Target, the Gnk2-homologous domain of Arabidopsis thaliana cysteine-rich repeat secretory protein 1: DQGPFVTWTSYDTTLYQFYFINTVEYRMDRLIQEAYSSSSYFAEETYHVSYLGEVYDLNGLVQCTPDLNQYDCYRCLKSAYNETKDCCYGKRFALVYSSNCMLTYKATFL

Starting design, a 91-residue helical minibinder: MEKFKKLHLIIFSDFKKGGFSVHMLAAALEIFISLLIEYVEYELPGAKDILKELKELKKEVEKNKKDLKKLFAYGEEIIKIIDKIIEEEKK

This is the structural model for those sequences.
């Protein structure tokens, strides 16, 4: 029962989409676990990627509203990430927003 | 772009109601501005003044990540810039 979600994505993809998608999955899962375990329900990071000549920073941010318990925060963020698989496959930017949580990632090419 | 403006207004209204932290607001604004920059670069490559405004606003958000009043003002600036983009698209 997580949602409804509003989603946003970018025009551009990365050159090596499977590598990018796997990187995003790993990094965002770590952020989600960090956020729901913290008192602020917030986590962010910038992760540097260098792969086959493609160089970029992957910025990730996640947050839940403070009224959720930890389980509901986790469920919201995991559901938001799952939304990116439908809207935003391989795209450089994704933002997923609901009244209970927000999840975003952005690749900034160097 | 009309859809983008509508979504921005909805999200910005929710931030005013106090659901998310000030640093999440700053992060969301940075992302919104980055998406607008990408849009202008792709759809309106000759709109150099609009692009300059967006890049300056992005810097202002980064400088003032914890200033809620300024961040709300920047959210209003985004609305004005979206209107400029819509006007430019009609040309």
């Amino acid at each position: 029962d997580q949602g409804p979600f509003v989603t946003w994505t970018s025009y551009d993809t990365t050159l090596y989409q499977f590598y990018f998608i796997n990187t995003v999955e790993y990094r965002m899962d770590r952020l989600i676990q960090e956020a729901y375990s913290s008192s602020s329900y917030f986590a962010e990071e910038t992760y540097h990627v260098s792969y086959l000549g493609e160089v970029y920073d992957l910025n990730g941010l996640v947050q839940c509203t403070p009224d959720l318990n930890q389980y509901d925060c986790y469920r919201c963020l995991k559901s938001a990430y799952n939304e990116t698989k439908d809207c935003c496959y391989g795209k450089r930017f994704a933002l997923v927003y609901s009244s209970n949580c927000m999840l975003t990632y952005k690749a900034t090419f160097l | 772009m009309e859809k983008f403006k509508k979504l921005h207004l909805i999200i910005f209204s929710d931030f005013k109601k106090g659901g998310f932290s000030v640093h999440m607001l700053a992060a969301a604004l940075e992302i919104f501005i980055s998406l607008l920059i990408e849009y202008v670069e792709y759809e309106l490559p000759g709109a150099k003044d609009i692009l300059k405004e967006l890049k300056e606003l992005k810097k202002e958000v980064e400088k003032n990540k914890k200033d809620l009043k300024k961040l709300f003002a920047y959210g209003e600036e985004i609305i004005k810039i979206i209107d400029k983009i819509i006007e430019e698209e009609k040309k």

The site lay across the target's β-strands and adjoining loops. Binder helix 1 covered target Val6, Trp8 and Tyr97, and the following loop met target Gln63 and Met102. Helix 2 ran from target Phe42, over Leu61, Leu95 and Phe93, to the loop bearing Tyr11 and Asp12. All structures and binding outcomes here were computed, not measured. Each variant was built on, and compared with, the best design so far, called the incumbent.

## Variant 1: p.Met24Phe

Binder Met24, in helix 2, rested against target Phe42, Val62, Gln63 and Met102. With phenylalanine substituted, the design was predicted to match the incumbent, which stayed in place. No reliable binding geometry emerged, but the tie suggested that another hydrophobic side chain was acceptable here.

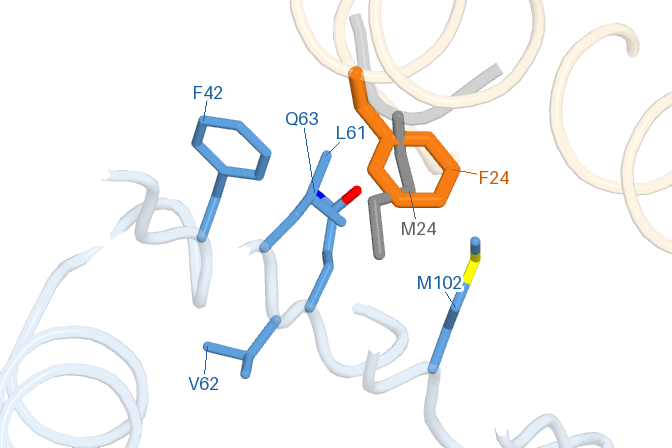
The p.Met24Phe mutation, with the old side chain gray, the new one orange, and target Phe42, Leu61, Val62, Gln63 and Met102 blue. Each close-up shows one of several predicted models, with close polar atoms joined by dashes; the description keeps to bonds found in a majority of the models.

## Variant 2: p.Phe20Thr + p.Met24Tyr

Binder Phe20, in the loop, touched target Gln63, Thr65, Tyr97, Cys101 and Met102, sharing part of its patch with binder Met24. When both were replaced, predicted engagement with the target faded. The modelled complex was uncertain; removing the loop's aromatic ring or burying a tyrosine hydroxyl could each have been responsible.

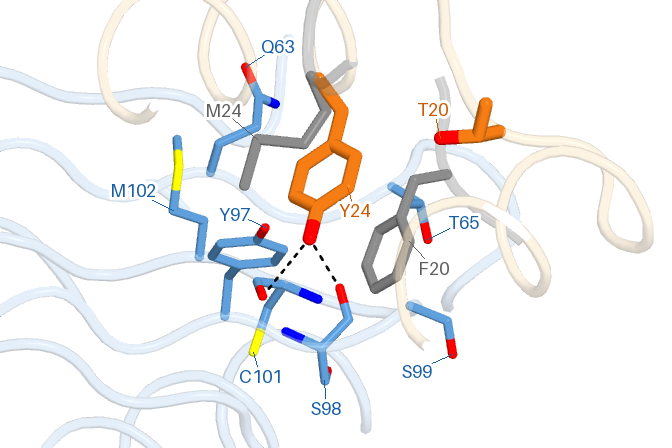
The p.Phe20Thr + p.Met24Tyr mutations near target Gln63, Thr65, Tyr97 and Met102, with the old binder overlaid on the new pose.

## Variant 3: p.Tyr42Asn

Binder Tyr42, in helix 2, lay against target Asp12 and hydrogen-bonded to it. In silico, asparagine left affinity about the same, and the mutation was not kept. Its contacts could not be assigned with confidence, although the result implied that the ring was dispensable.

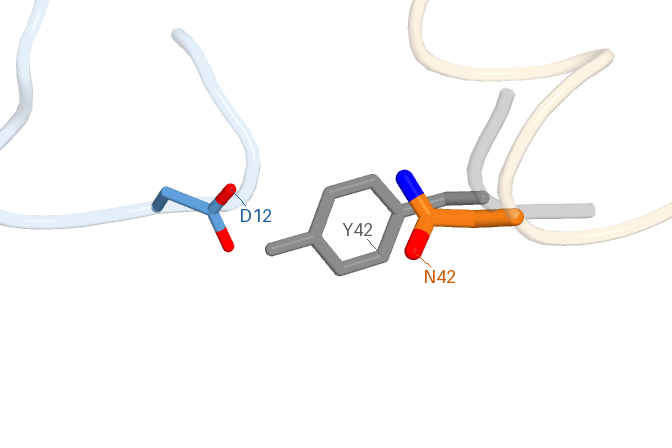
The p.Tyr42Asn mutation beside target Asp12.

## Variant 4: p.His23Trp + p.Glu38Gly

In helix 2, binder His23 touched target Phe42. Binder Glu38 met target Ser10 and Tyr11 and hydrogen-bonded to the backbone of Tyr11 and Asp12, despite the latter's like charge. For this pair of mutations, computed binding got worse. No dependable pose was obtained. Tryptophan may have been too bulky, or glycine may have cost hydrogen bonds and helix stability.

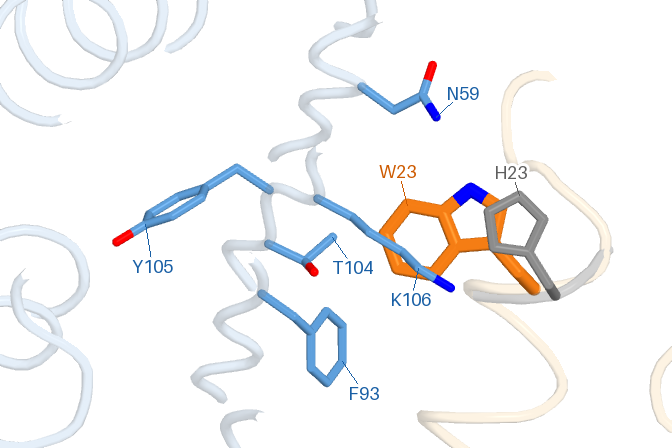
The p.His23Trp mutation with target Asn59, Phe93, Thr104, Tyr105 and Lys106, the old binder superimposed on the new pose.

## Variant 5: p.Phe4Met + p.Glu38Phe

Binder Phe4, in helix 1, leaned on target Trp8, while binder Glu38 bonded to the target's loop backbone. The prediction, in short, was weaker binding. The new arrangement was unresolved. A phenylalanine side chain cannot reproduce glutamate's hydrogen bonds, a plausible cause, but the two mutations were not separated.

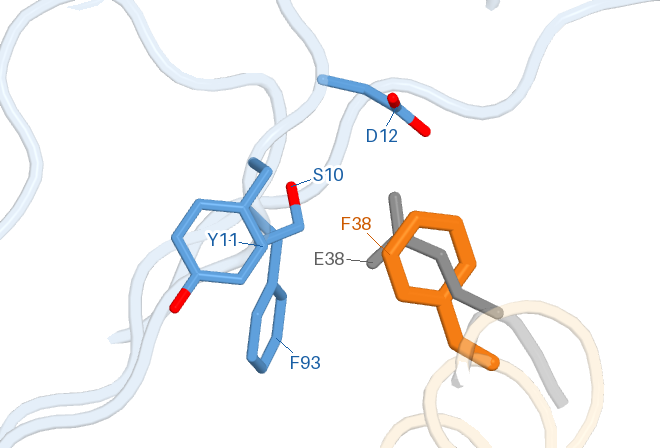
The p.Glu38Phe mutation with target Ser10, Tyr11, Asp12 and Phe93.

## Variant 6: p.Met24Gln

This mutation put a polar side chain of similar length where binder Met24 had contacted target Phe42, Val62, Gln63 and Met102. With it in place, the modelled binder appeared to underperform the incumbent. Although its placement was uncertain, the contrast with phenylalanine suggested that this largely nonpolar patch could not repay the cost of stripping water from an amide.

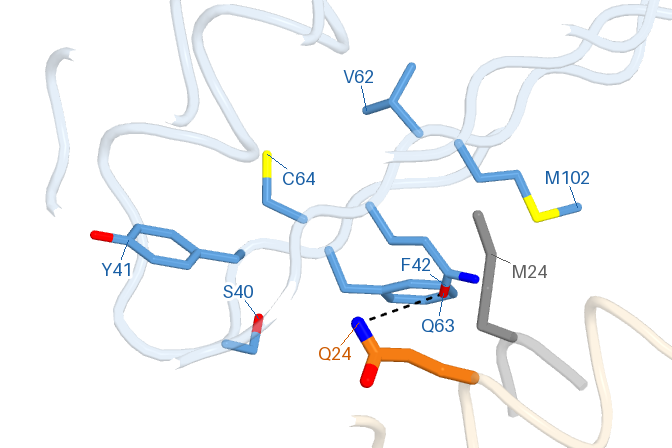
The p.Met24Gln mutation among target residues including Phe42, Val62, Gln63 and Met102.

## Variant 7: p.His8Val + p.Glu38His

Binder His8, in helix 1, only grazed target Trp8, whereas binder Glu38 engaged the target loop from Ser10 to Asp12. In predicted standing, the double substitution fell below the incumbent. It gave no trustworthy contacts. Glu38 had now been replaced in three unfavorable variants, hinting that it mattered, though always alongside another mutation; here valine's low helix propensity could also have contributed.

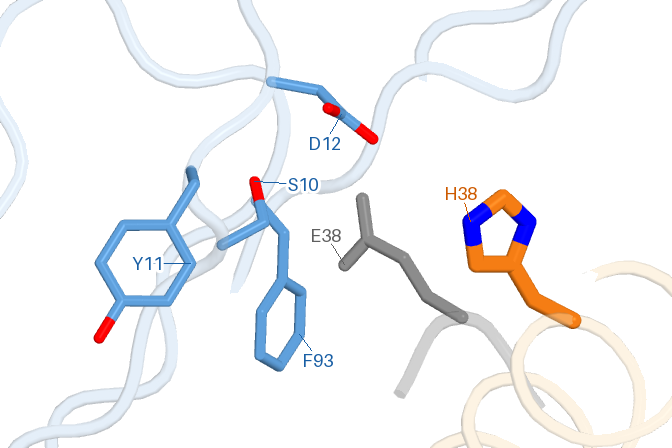
The p.Glu38His mutation with target Ser10, Tyr11, Asp12 and Phe93.

## Variant 8: p.Leu7Glu + p.Glu30Asp

Binder Leu7, in helix 1, sat against target Val6 and Trp8, and binder Glu30, in helix 2, had no consistent partner. The variant's predicted engagement intensified greatly, and it became the incumbent.

Glu7 preserved leucine's contacts and added a hydrogen bond to target Trp8, while Asp30 formed a salt bridge with target Lys106. Glutamate can pack through its methylene groups and accept a hydrogen bond at its tip, and the shorter aspartate perhaps positioned its charge better. Binder Ile11 also reached target Val6, and binder Ile31 reached Trp8, although some contacts elsewhere were lost. Neither mutation could be credited alone.

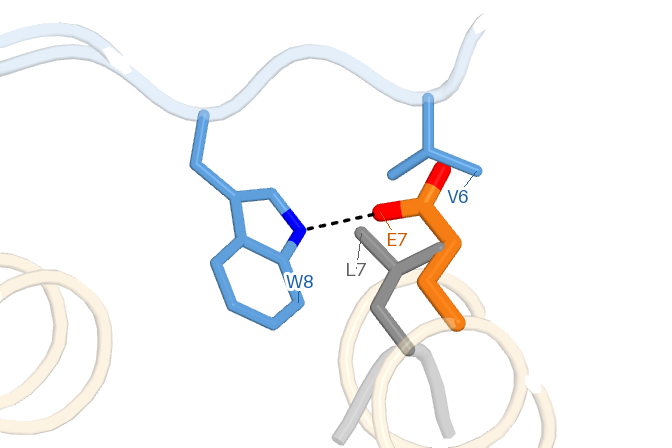
The p.Leu7Glu mutation beside target Val6 and Trp8.

## Variant 9: p.Ser21Asn

Binder Ser21, in the loop, made both backbone and side-chain hydrogen bonds to target Gln63. With asparagine, computed binding got better, and the mutation was carried forward. Asn21 retained the backbone bond and exchanged the other for packing against target Phe42 and Gln63. Its larger amide probably filled the space more fully, outweighing the lost bond.

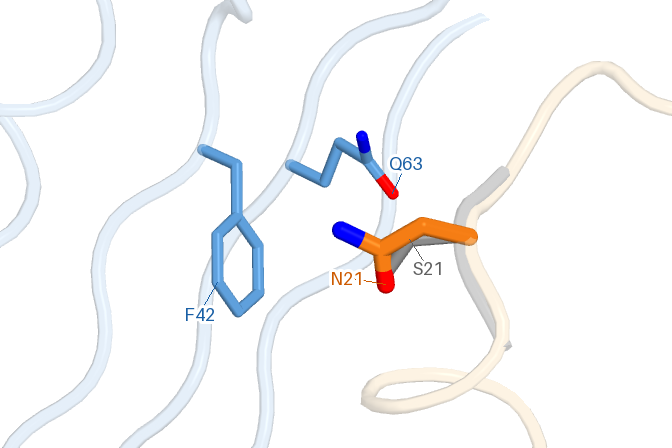
The p.Ser21Asn mutation beside target Phe42 and Gln63.

## Variant 10: p.Glu7Ile + p.Tyr42Met

In the incumbent, binder Glu7 touched target Val6 and bonded to Trp8, while binder Tyr42 touched target Tyr11 and bonded to Asp12. The computed verdict on replacing both was poorer binding. Ile7 and Met42 maintained the packing but lost those hydrogen bonds. Since position 42 had tolerated asparagine, the loss at position 7 seemed the likelier cause.

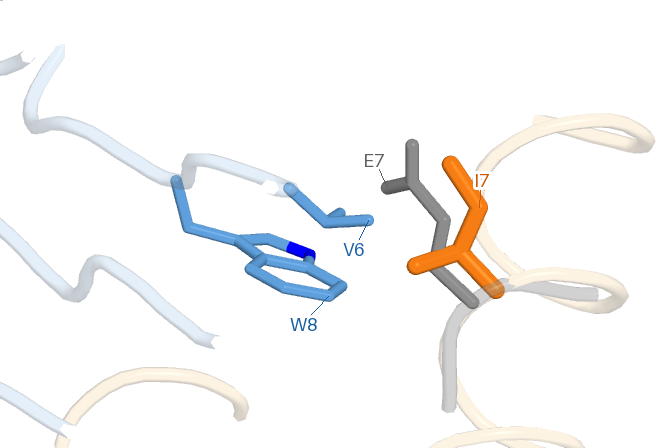
The p.Glu7Ile mutation beside target Val6 and Trp8.

## Variant 11: p.Tyr42Lys

Here binder Tyr42, the partner of target Tyr11 and Asp12, was changed alone. Carrying lysine, the modelled binder appeared to equal the incumbent, which was retained. Lys42 lay against Tyr11 but formed no salt bridge with Asp12, and binder Glu43 lost its hydrogen bond to Tyr11. The bonds made by Tyr42 and Glu43 therefore seemed to contribute little.

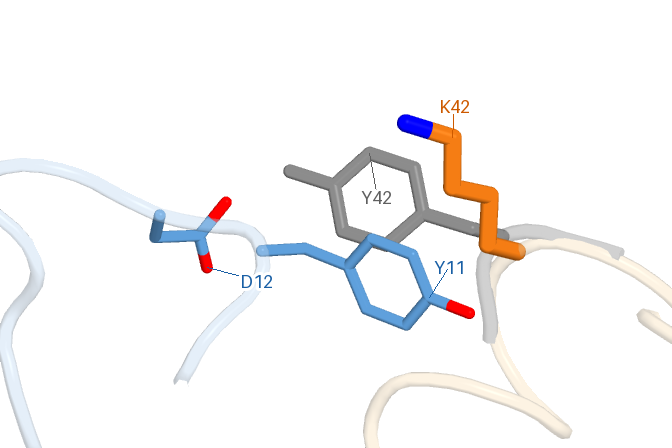
The p.Tyr42Lys mutation beside target Tyr11 and Asp12.

## Variant 12: p.Phe4Thr

This mutation removed the ring that binder Phe4 placed against target Trp8. The variant stood level with the incumbent in the predictions and was not adopted. Thr4 made no persistent contact, while binder Ile10 met target Tyr97 and binder Glu38 gained a salt bridge to target Arg92. Either the ring mattered little or these gains offset its loss.

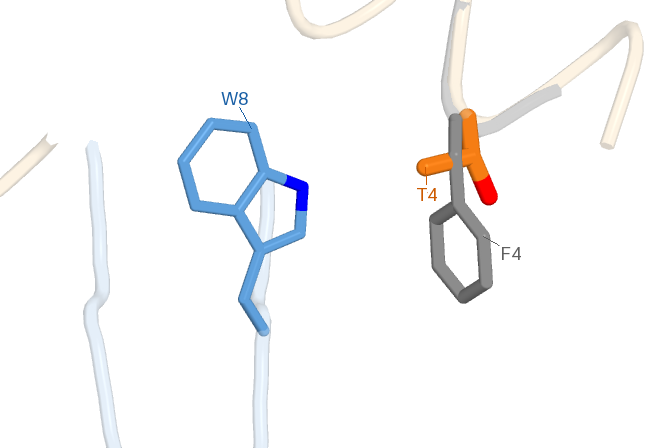
The p.Phe4Thr mutation with target Trp8.

## Variant 13: p.Met24Leu

Binder Met24 now spanned target Phe42, Leu61, Val62, Gln63 and Met102. With leucine, expected engagement remained steady, and the incumbent stood. Leu24 reached only Leu61 and Met102, and binder Phe20 lost some packing, but hydrogen bonds appeared from binder Gly19 to target Gln63 and from binder His23 to target Glu44. As with phenylalanine, hydrophobic character seemed more important than exact shape.

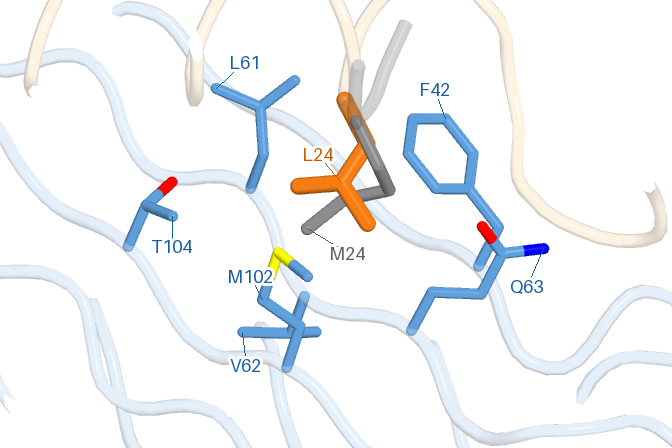
The p.Met24Leu mutation among target Phe42, Leu61, Val62, Gln63, Met102 and Thr104.

## Variant 14: p.Glu7Trp

Tryptophan replaced binder Glu7, which contacted target Val6 and hydrogen-bonded to Trp8. In silico, affinity dropped slightly. Trp7 still touched both residues but lacked the hydrogen bond, and binder Ile11 lost contact with Val6. The isoleucine variant had shown the same pattern, suggesting that nonpolar surface did not fully replace glutamate's polar interaction.

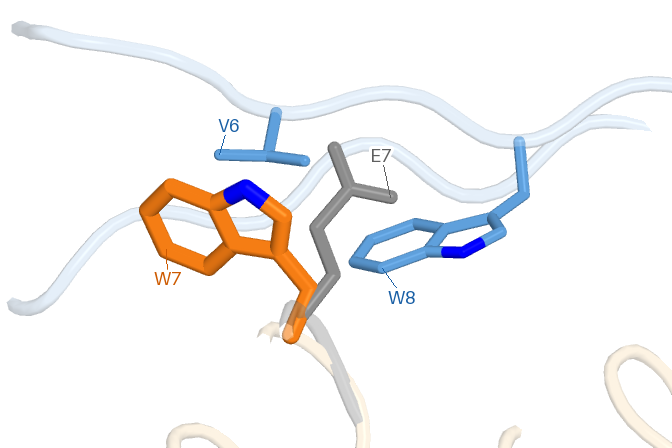
The p.Glu7Trp mutation beside target Val6 and Trp8.

## Variant 15: p.Gly19Lys

Binder Gly19, in the loop, merely brushed target Gln63, Cys64, Thr65 and Pro66. With lysine there, predicted binding got slightly better, making this variant the incumbent. Lys19 settled against target Thr65, while binder Ile10 and Ile31 gained contacts with target Tyr97 and Lys106, respectively. No salt bridge appeared, so added packing was a likelier explanation than charge.

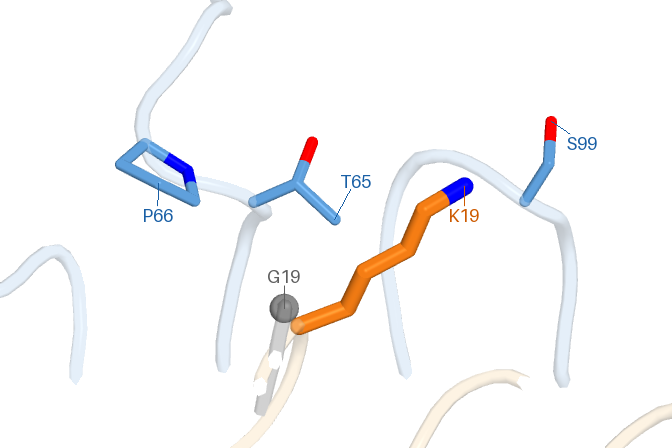
The p.Gly19Lys mutation with target Thr65, Pro66 and Ser99.

## What the target wanted

The best design carried p.Leu7Glu + p.Gly19Lys + p.Ser21Asn + p.Glu30Asp. Its interface was confidently modelled, and it was predicted to bind far better than the starting design.

Final sequence: MEKFKKEHLIIFSDFKKGKFNVHMLAAALDIFISLLIEYVEYELPGAKDILKELKELKKEVEKNKKDLKKLFAYGEEIIKIIDKIIEEEKK

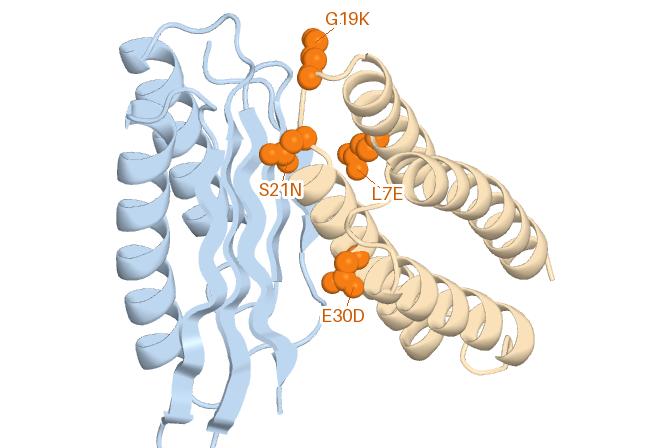
The final complex, with the target pale blue, the binder pale orange and the side chains that differ from the start as orange spheres.

The predictions favored a hydrophobic center bordered by well-placed polar groups. Binder Ile11, Phe20, Met24, Ile31 and Leu35 covered the target's strands, and binder Asp14 bonded to target Tyr97. Of these, only position 24 was varied alone, and it preferred a nonpolar side chain, whether methionine, leucine or phenylalanine. Around that center, the favored combination was glutamate at 7 for target Trp8, aspartate at 30 for target Lys106, asparagine at 21 for target Phe42 and Gln63 and, more modestly, lysine at 19 for target Thr65.

Binder positions 4 and 42 tolerated the single changes tried. The predictions argued against a polar amide at 24 or a hydrophobic replacement for Glu7 and, less certainly because the evidence came from paired mutations, against giving up Phe20 or Glu38.